# Tuning a minibinder against a 2Fe-2S ferredoxin domain

The target is a 2Fe-2S ferredoxin-type domain-containing protein from Bilateria, shown here as what may be a single domain. Its binding site combines cysteine-bearing loops with neighbouring helices that display acidic and hydrophobic side chains.

Target sequence: MISVTFVNRDGDSMKVKAKVGDTFLDAAINNDVDLEGFGACEGTLSCSTCHIIFKKEDFDKLPDKPSDEEMDMLDLAYGLCDTSRLGCQITLTESMDGIVVTVPAQVADARNR

Starting binder, 63 residues: NRVRRVVKELLFILNNIVQDVSELLDELGIKDQRIRKSIIKRVANRIGEIMSIILYRVALEEQ

All structures and outcomes here are computed, and nothing has been measured at the bench.

Initially, the binder's first helix sets Asn15 against target Cys47 and Ser48, while its second helix meets target Ile29, Cys41, Glu42 and Thr44. Each design makes two swaps in the incumbent, the best binder so far, so blaming or crediting either one is an inference.

## 1. Positions 15 and 16

Swapping asparagine 15 to tyrosine and asparagine 16 to isoleucine gives a design that underperforms the start in silico. Asn15 hydrogen-bonds to target Ser48 amid Cys47, Met73 and Leu76, whereas Asn16 has no steady partner. The variant cannot be placed reliably, perhaps because a ring is too bulky at position 15.

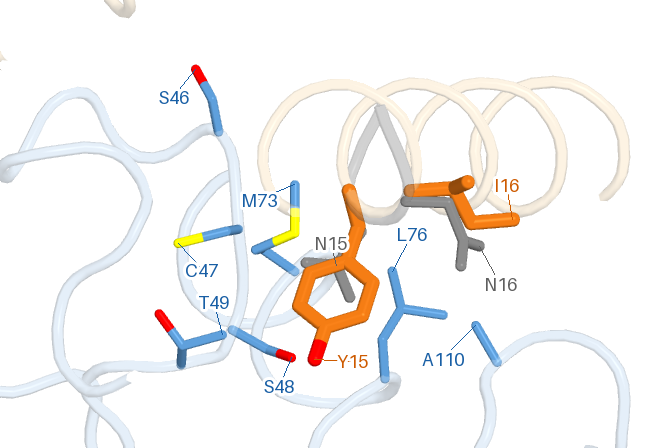
Asparagine 15 to tyrosine and asparagine 16 to isoleucine, overlaid on the earlier pose, with old side chains gray, new ones orange and target residues, including Cys47 and Ser48, blue. Throughout, dashed lines are the polar contacts of just the one model drawn; the text follows the consensus of the predictions, so the two can differ.

## 2. Positions 16 and 33

With asparagine 16 to aspartate and glutamine 33 to arginine, the modelled interface improves greatly. Asp16 forms salt bridges with target Arg111 and Arg113, despite the like charge of nearby Asp109. On the second helix, Arg33 keeps glutamine's contact with target Ile29 and adds bridges to Asp26 and Glu42. Complementary charge probably explains the gain, and both swaps carry forward.

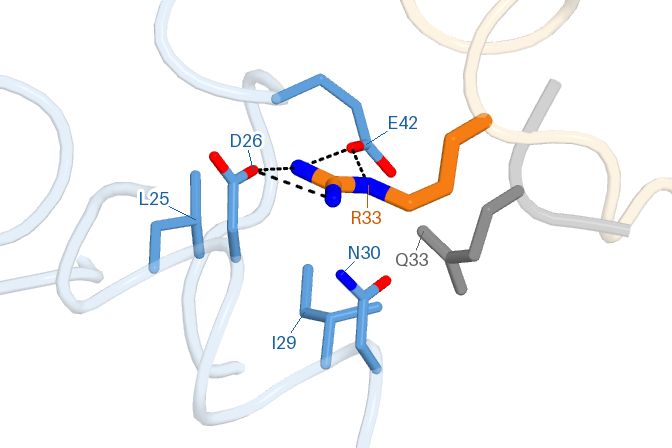
Glutamine 33 to arginine, beside target Asp26, Ile29 and Glu42.

## 3. Positions 8 and 22

Changing lysine 8 to leucine and serine 22 to aspartate is expected to reduce affinity sharply. In the incumbent, Lys8 pairs with target Asp75 and Ser22 rests against target Ala40. No dependable pose emerges for the variant, though a larger, charged residue may sit poorly against that alanine.

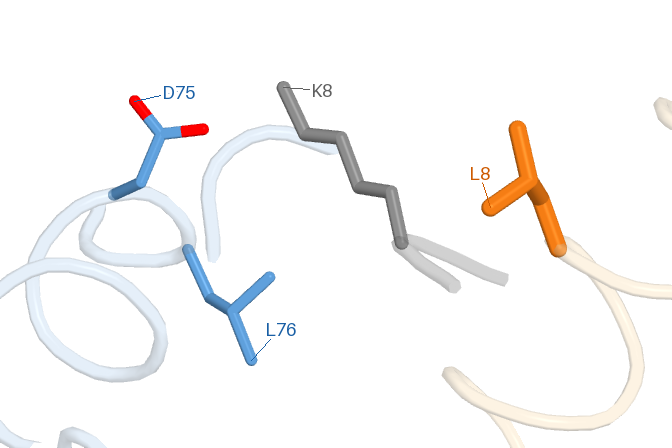
Lysine 8 to leucine, overlaid on the earlier pose near target Asp75 and Leu76.

## 4. Positions 12 and 33

The modelled interface deteriorates markedly with phenylalanine 12 to tyrosine and arginine 33 to valine. Tyr12 preserves the ring's contacts with target Leu76, Asp109 and Arg111. Short, uncharged Val33 forfeits the bridges to target Asp26 and Glu42, making it the likelier cause.

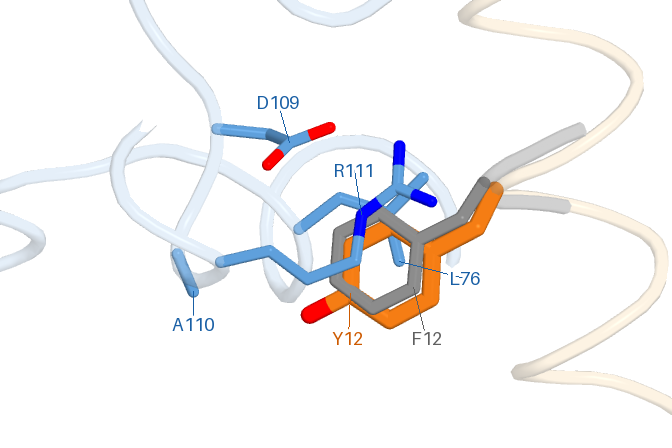
Phenylalanine 12 to tyrosine, with target Leu76, Asp109 and Arg111.

## 5. Positions 12 and 33

A design combining phenylalanine 12 to histidine with arginine 33 to asparagine underperforms badly in silico. His12 retains only target Leu76, which binder Lys8 and Leu11 stop touching. Asn33 hydrogen-bonds to target Glu42, but a neutral amide seems a poor substitute for arginine's salt bridges.

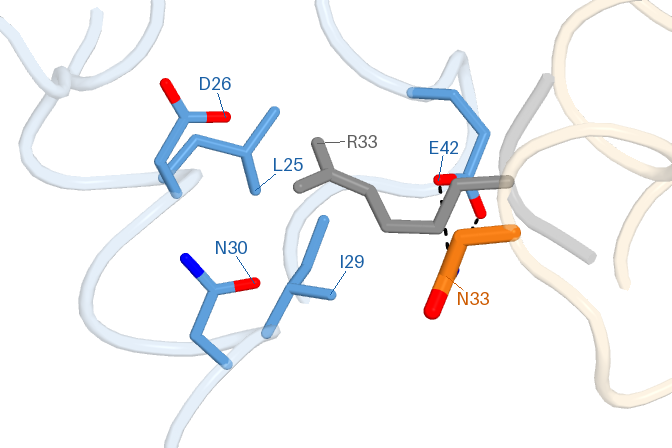
Arginine 33 to asparagine, near target Asp26, Ile29 and Glu42.

## 6. Positions 15 and 48

Together, asparagine 15 to glutamate and glycine 48 to arginine are expected to enhance affinity. Glu15 gives up target Met73 but keeps the hydrogen bonds to Ser48, for which a carboxylate is a good acceptor. Where glycine had no steady contact, binder Arg48 reaches target Glu69 and the backbone of Leu45. This design becomes the incumbent.

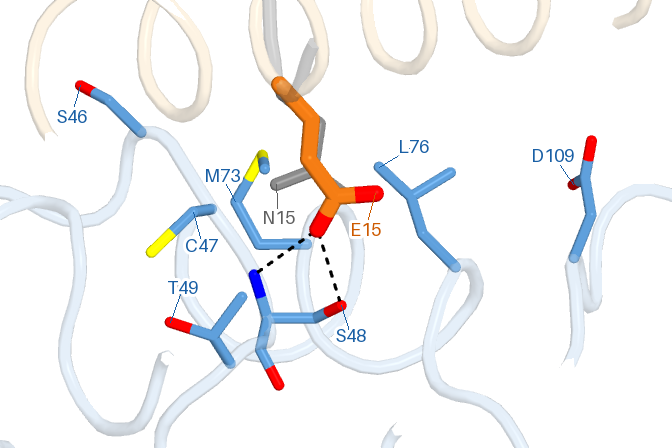
Asparagine 15 to glutamate, facing target Cys47, Ser48 and Leu76.

## 7. Positions 7 and 19

After swapping valine 7 to arginine and glutamine 19 to isoleucine, the design outperforms the incumbent in silico. Arg7 creates a salt bridge to target Asp72, although binder Arg48 loses its own to Glu69. Gln19 touched only target Thr49, while Ile19 also lies against Val107 and Arg111, suggesting that this patch suits a branched hydrophobic residue. Both swaps are kept.

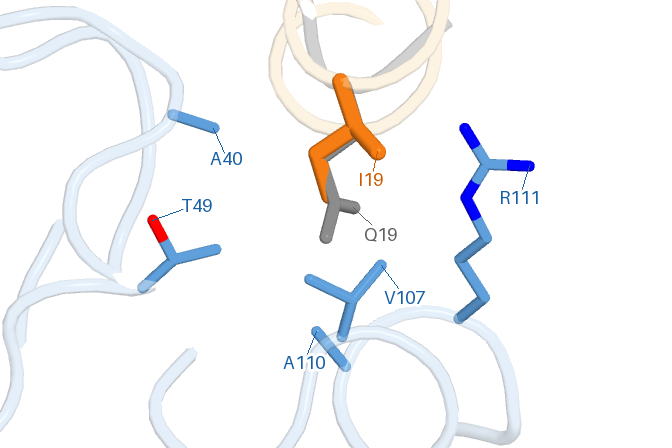
Glutamine 19 to isoleucine, among target Thr49, Val107 and Arg111.

## 8. Positions 15 and 18

With glutamate 15 to threonine and valine 18 to asparagine, the modelled interface deteriorates severely. Glu15 bonds to target Ser48 and, in this incumbent, pairs with Arg113, but Thr15 reaches only Cys47. Asn18 trades valine's contact with target Cys41 for a hydrogen bond to Ser46. The lost polar network at position 15 plausibly matters more.

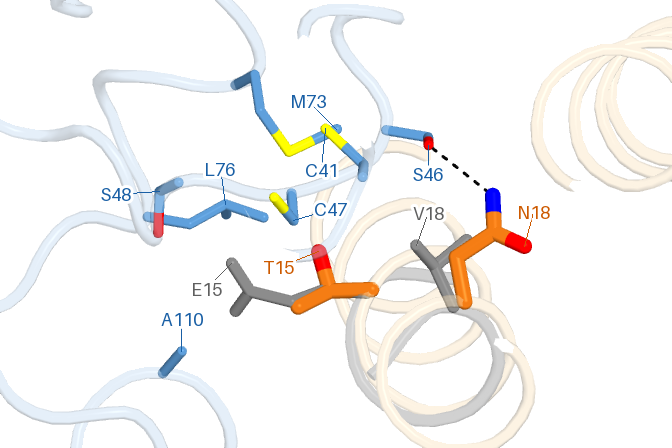
Glutamate 15 to threonine and valine 18 to asparagine, by target Cys41, Ser46 and Ser48.

## 9. Positions 8 and 19

Swapping lysine 8 to arginine and isoleucine 19 to tryptophan is expected to reduce affinity. Arg8 maintains the bridge to target Asp75 and bonds to its backbone, but leaves Leu76. Trp19 adds target Gly37 and Ala40 to isoleucine's partners. These contacts do not readily explain the decline, a reminder that covering more surface need not help.

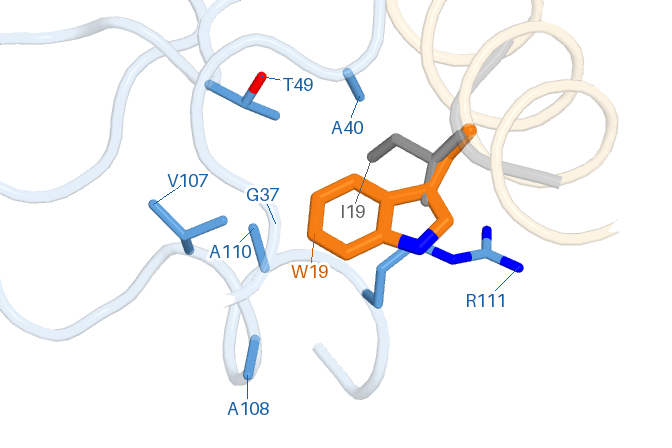
Isoleucine 19 to tryptophan, with target Gly37, Ala40, Thr49 and Val107.

## 10. Positions 7 and 12

Changing arginine 7 to histidine and phenylalanine 12 to glutamine leaves predicted affinity about level, so the incumbent stays. His7 only grazes target Asp72, and Gln12 keeps target Arg113 but loses Leu76. In possible compensation, binder Leu11 regains target Met73 and binder Arg48 pairs with Glu69 again.

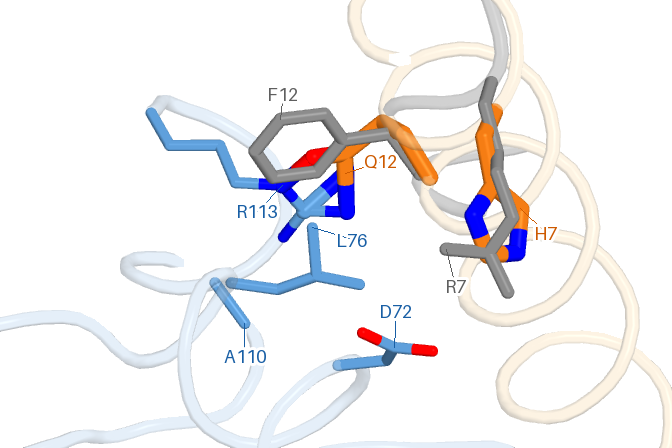
Arginine 7 to histidine and phenylalanine 12 to glutamine, near target Asp72, Leu76 and Arg113.

## 11. Positions 19 and 22

Pairing isoleucine 19 to phenylalanine with serine 22 to isoleucine yields a design that underperforms heavily in silico. Phe19 gains target Cys47 but abandons Val107 and Arg111. Ile22 extends to target Cys41, which binder Val18 no longer touches. The added bulk may disturb how the first helix sits on the loop.

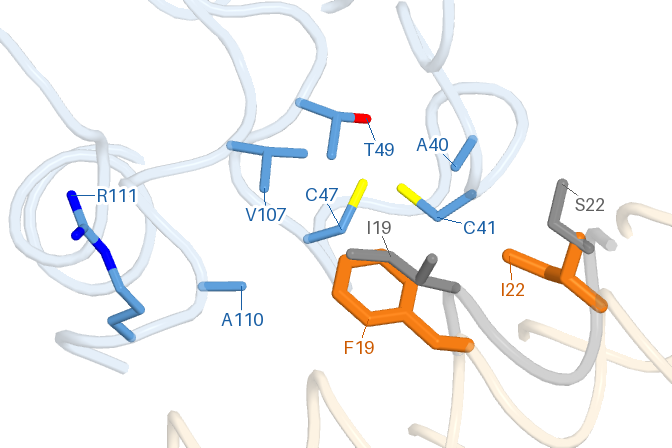
Isoleucine 19 to phenylalanine and serine 22 to isoleucine, beside target Ala40, Cys41 and Thr49.

## 12. Positions 20 and 33

On swapping aspartate 20 to methionine and arginine 33 to leucine, the modelled interface deteriorates. Met20 drops the salt bridge to target Arg111. Leu33 still meets target Ile29 but cannot pair with Asp26 or Glu42, which suggests that hydrophobic contact alone is insufficient there.

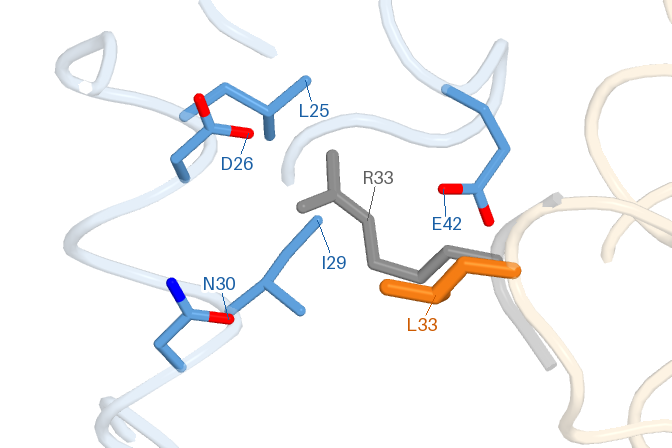
Arginine 33 to leucine, with target Asp26, Ile29 and Glu42.

## 13. Positions 18 and 20

The design with valine 18 to glutamine and aspartate 20 to tryptophan roughly matches the incumbent in silico and is not adopted. Gln18 leaves target Cys41 and hydrogen-bonds to Ser46, while Trp20 loses target Arg111. This tolerance points toward positions 15 and 33 as the trouble in designs 8 and 12, respectively.

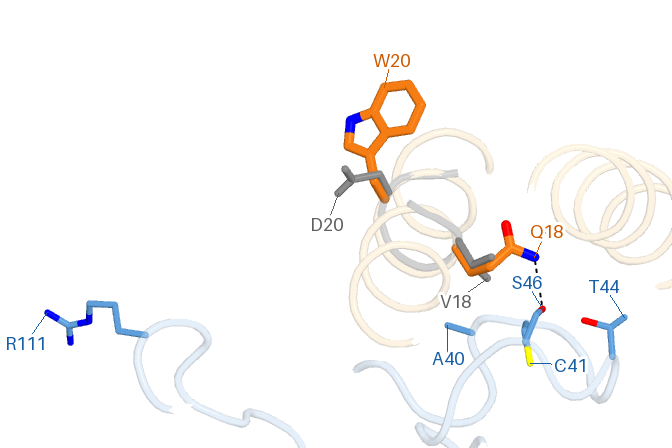
Valine 18 to glutamine and aspartate 20 to tryptophan, near target Cys41, Ser46 and Arg111.

## 14. Positions 7 and 48

Swapping arginine 7 to leucine and arginine 48 to asparagine barely alters expected affinity, and the incumbent stands. The bridge from position 7 to target Asp72 disappears, as does the bond from position 48 to target Leu45. Binder Arg4 takes over pairing with Asp72, perhaps cushioning the loss.

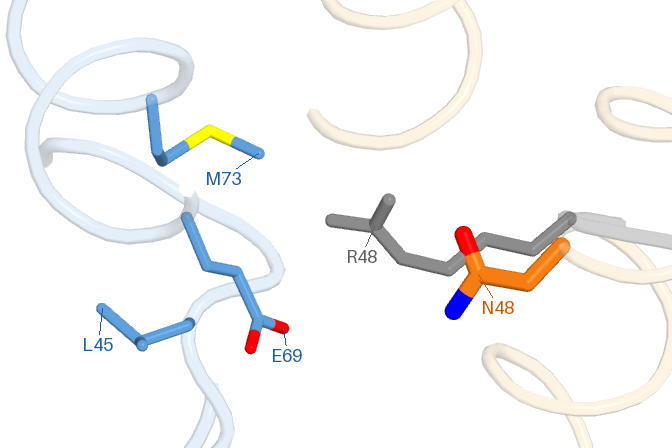
Arginine 48 to asparagine, opposite target Leu45, Glu69 and Met73.

## 15. Positions 16 and 41

With aspartate 16 to asparagine and lysine 41 to leucine, the modelled interface holds steady, and neither swap is kept. By now Asp16 only brushes target Arg111, against which Asn16 also rests. Binder Leu41 contacts target Thr44 as lysine did, so neither charge appears necessary.

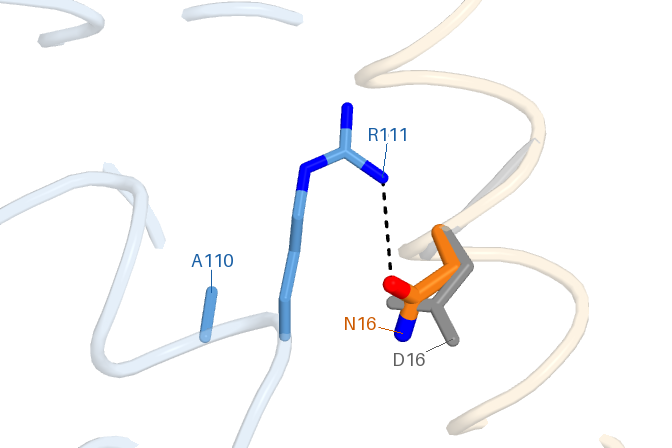
Aspartate 16 to asparagine, next to target Ala110 and Arg111.

## 16. Positions 18 and 33

Combining valine 18 to tyrosine with arginine 33 to valine is expected to reduce affinity substantially. Tyr18 spreads onto target Ala40 and Cys47, but Val33 retains none of arginine's contacts. Binder Arg7 and Arg48 also lose their links to target Asp72 and Leu45. Removing Arg33 is again a likely cause, though the ring may contribute.

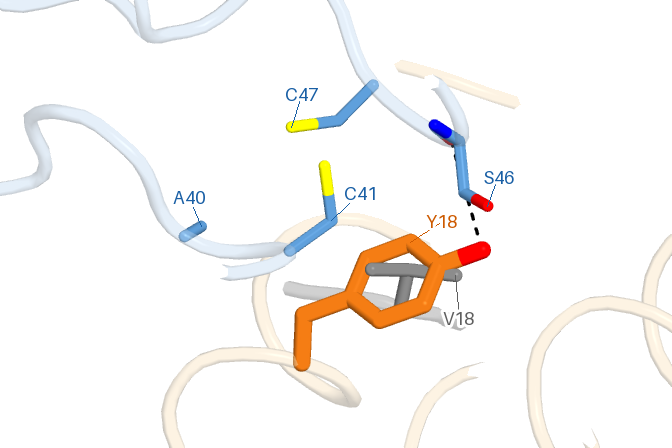
Valine 18 to tyrosine, against target Ala40, Cys41, Ser46 and Cys47.

## 17. Positions 8 and 37

A design carrying lysine 8 to glycine and lysine 37 to arginine performs much like the incumbent in silico, without replacing it. Gly8 loses the bridge to target Asp75. Arg37 keeps lysine's contacts with target Glu42 and Thr44 and adds a bond to the Glu42 backbone. The effects may cancel, or both may be small.

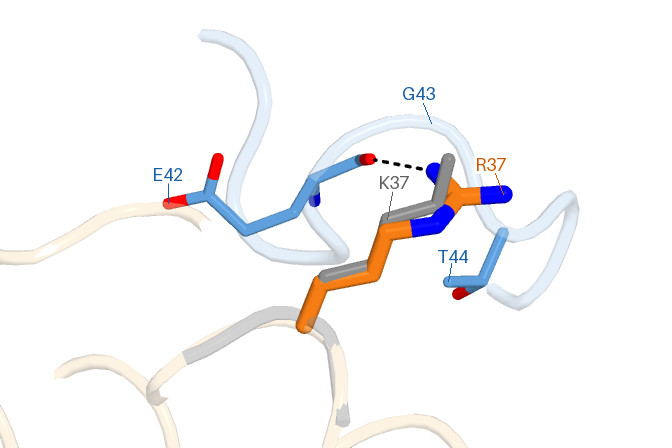
Lysine 37 to arginine, alongside target Glu42, Gly43 and Thr44.

## What this target asks of a binder

Design 7 is the best overall and far outperforms the start in silico. It carries Arg7, Glu15, Asp16, Ile19, Arg33 and Arg48.

Final sequence: NRVRRVRKELLFILEDIVIDVSELLDELGIKDRRIRKSIIKRVANRIREIMSIILYRVALEEQ

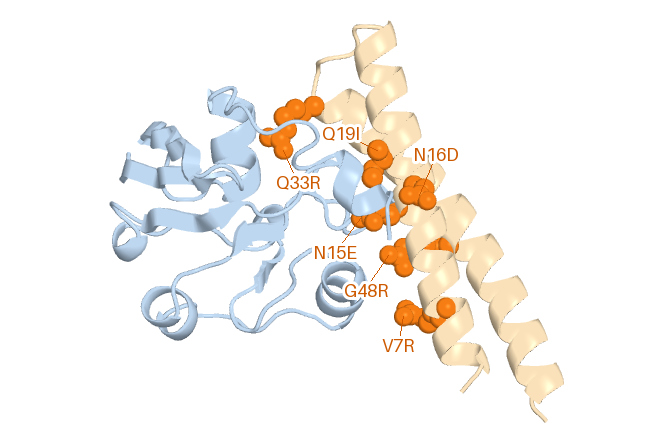
The final complex, with the target pale blue, the binder pale orange and side chains that differ from the start as orange spheres.

The predictions most consistently favor arginine at binder position 33, lying over target Ile29 and pairing with Asp26 and Glu42. Every design that removes it fares worse, although always alongside another swap. On the first helix, they favor glutamate at 15, accepting hydrogen bonds from target Ser48, and isoleucine at 19, against target Thr49, Val107 and Arg111. A small serine appears to suit position 22, beside target Ala40.

The charges at binder positions 7, 8, 16, 20, 41 and 48 look negotiable, since each disappears in some design with little predicted change. The predictions argue against uncharged residues at 33, tyrosine or threonine at 15, aromatic rings at 19, and aspartate or isoleucine at 22.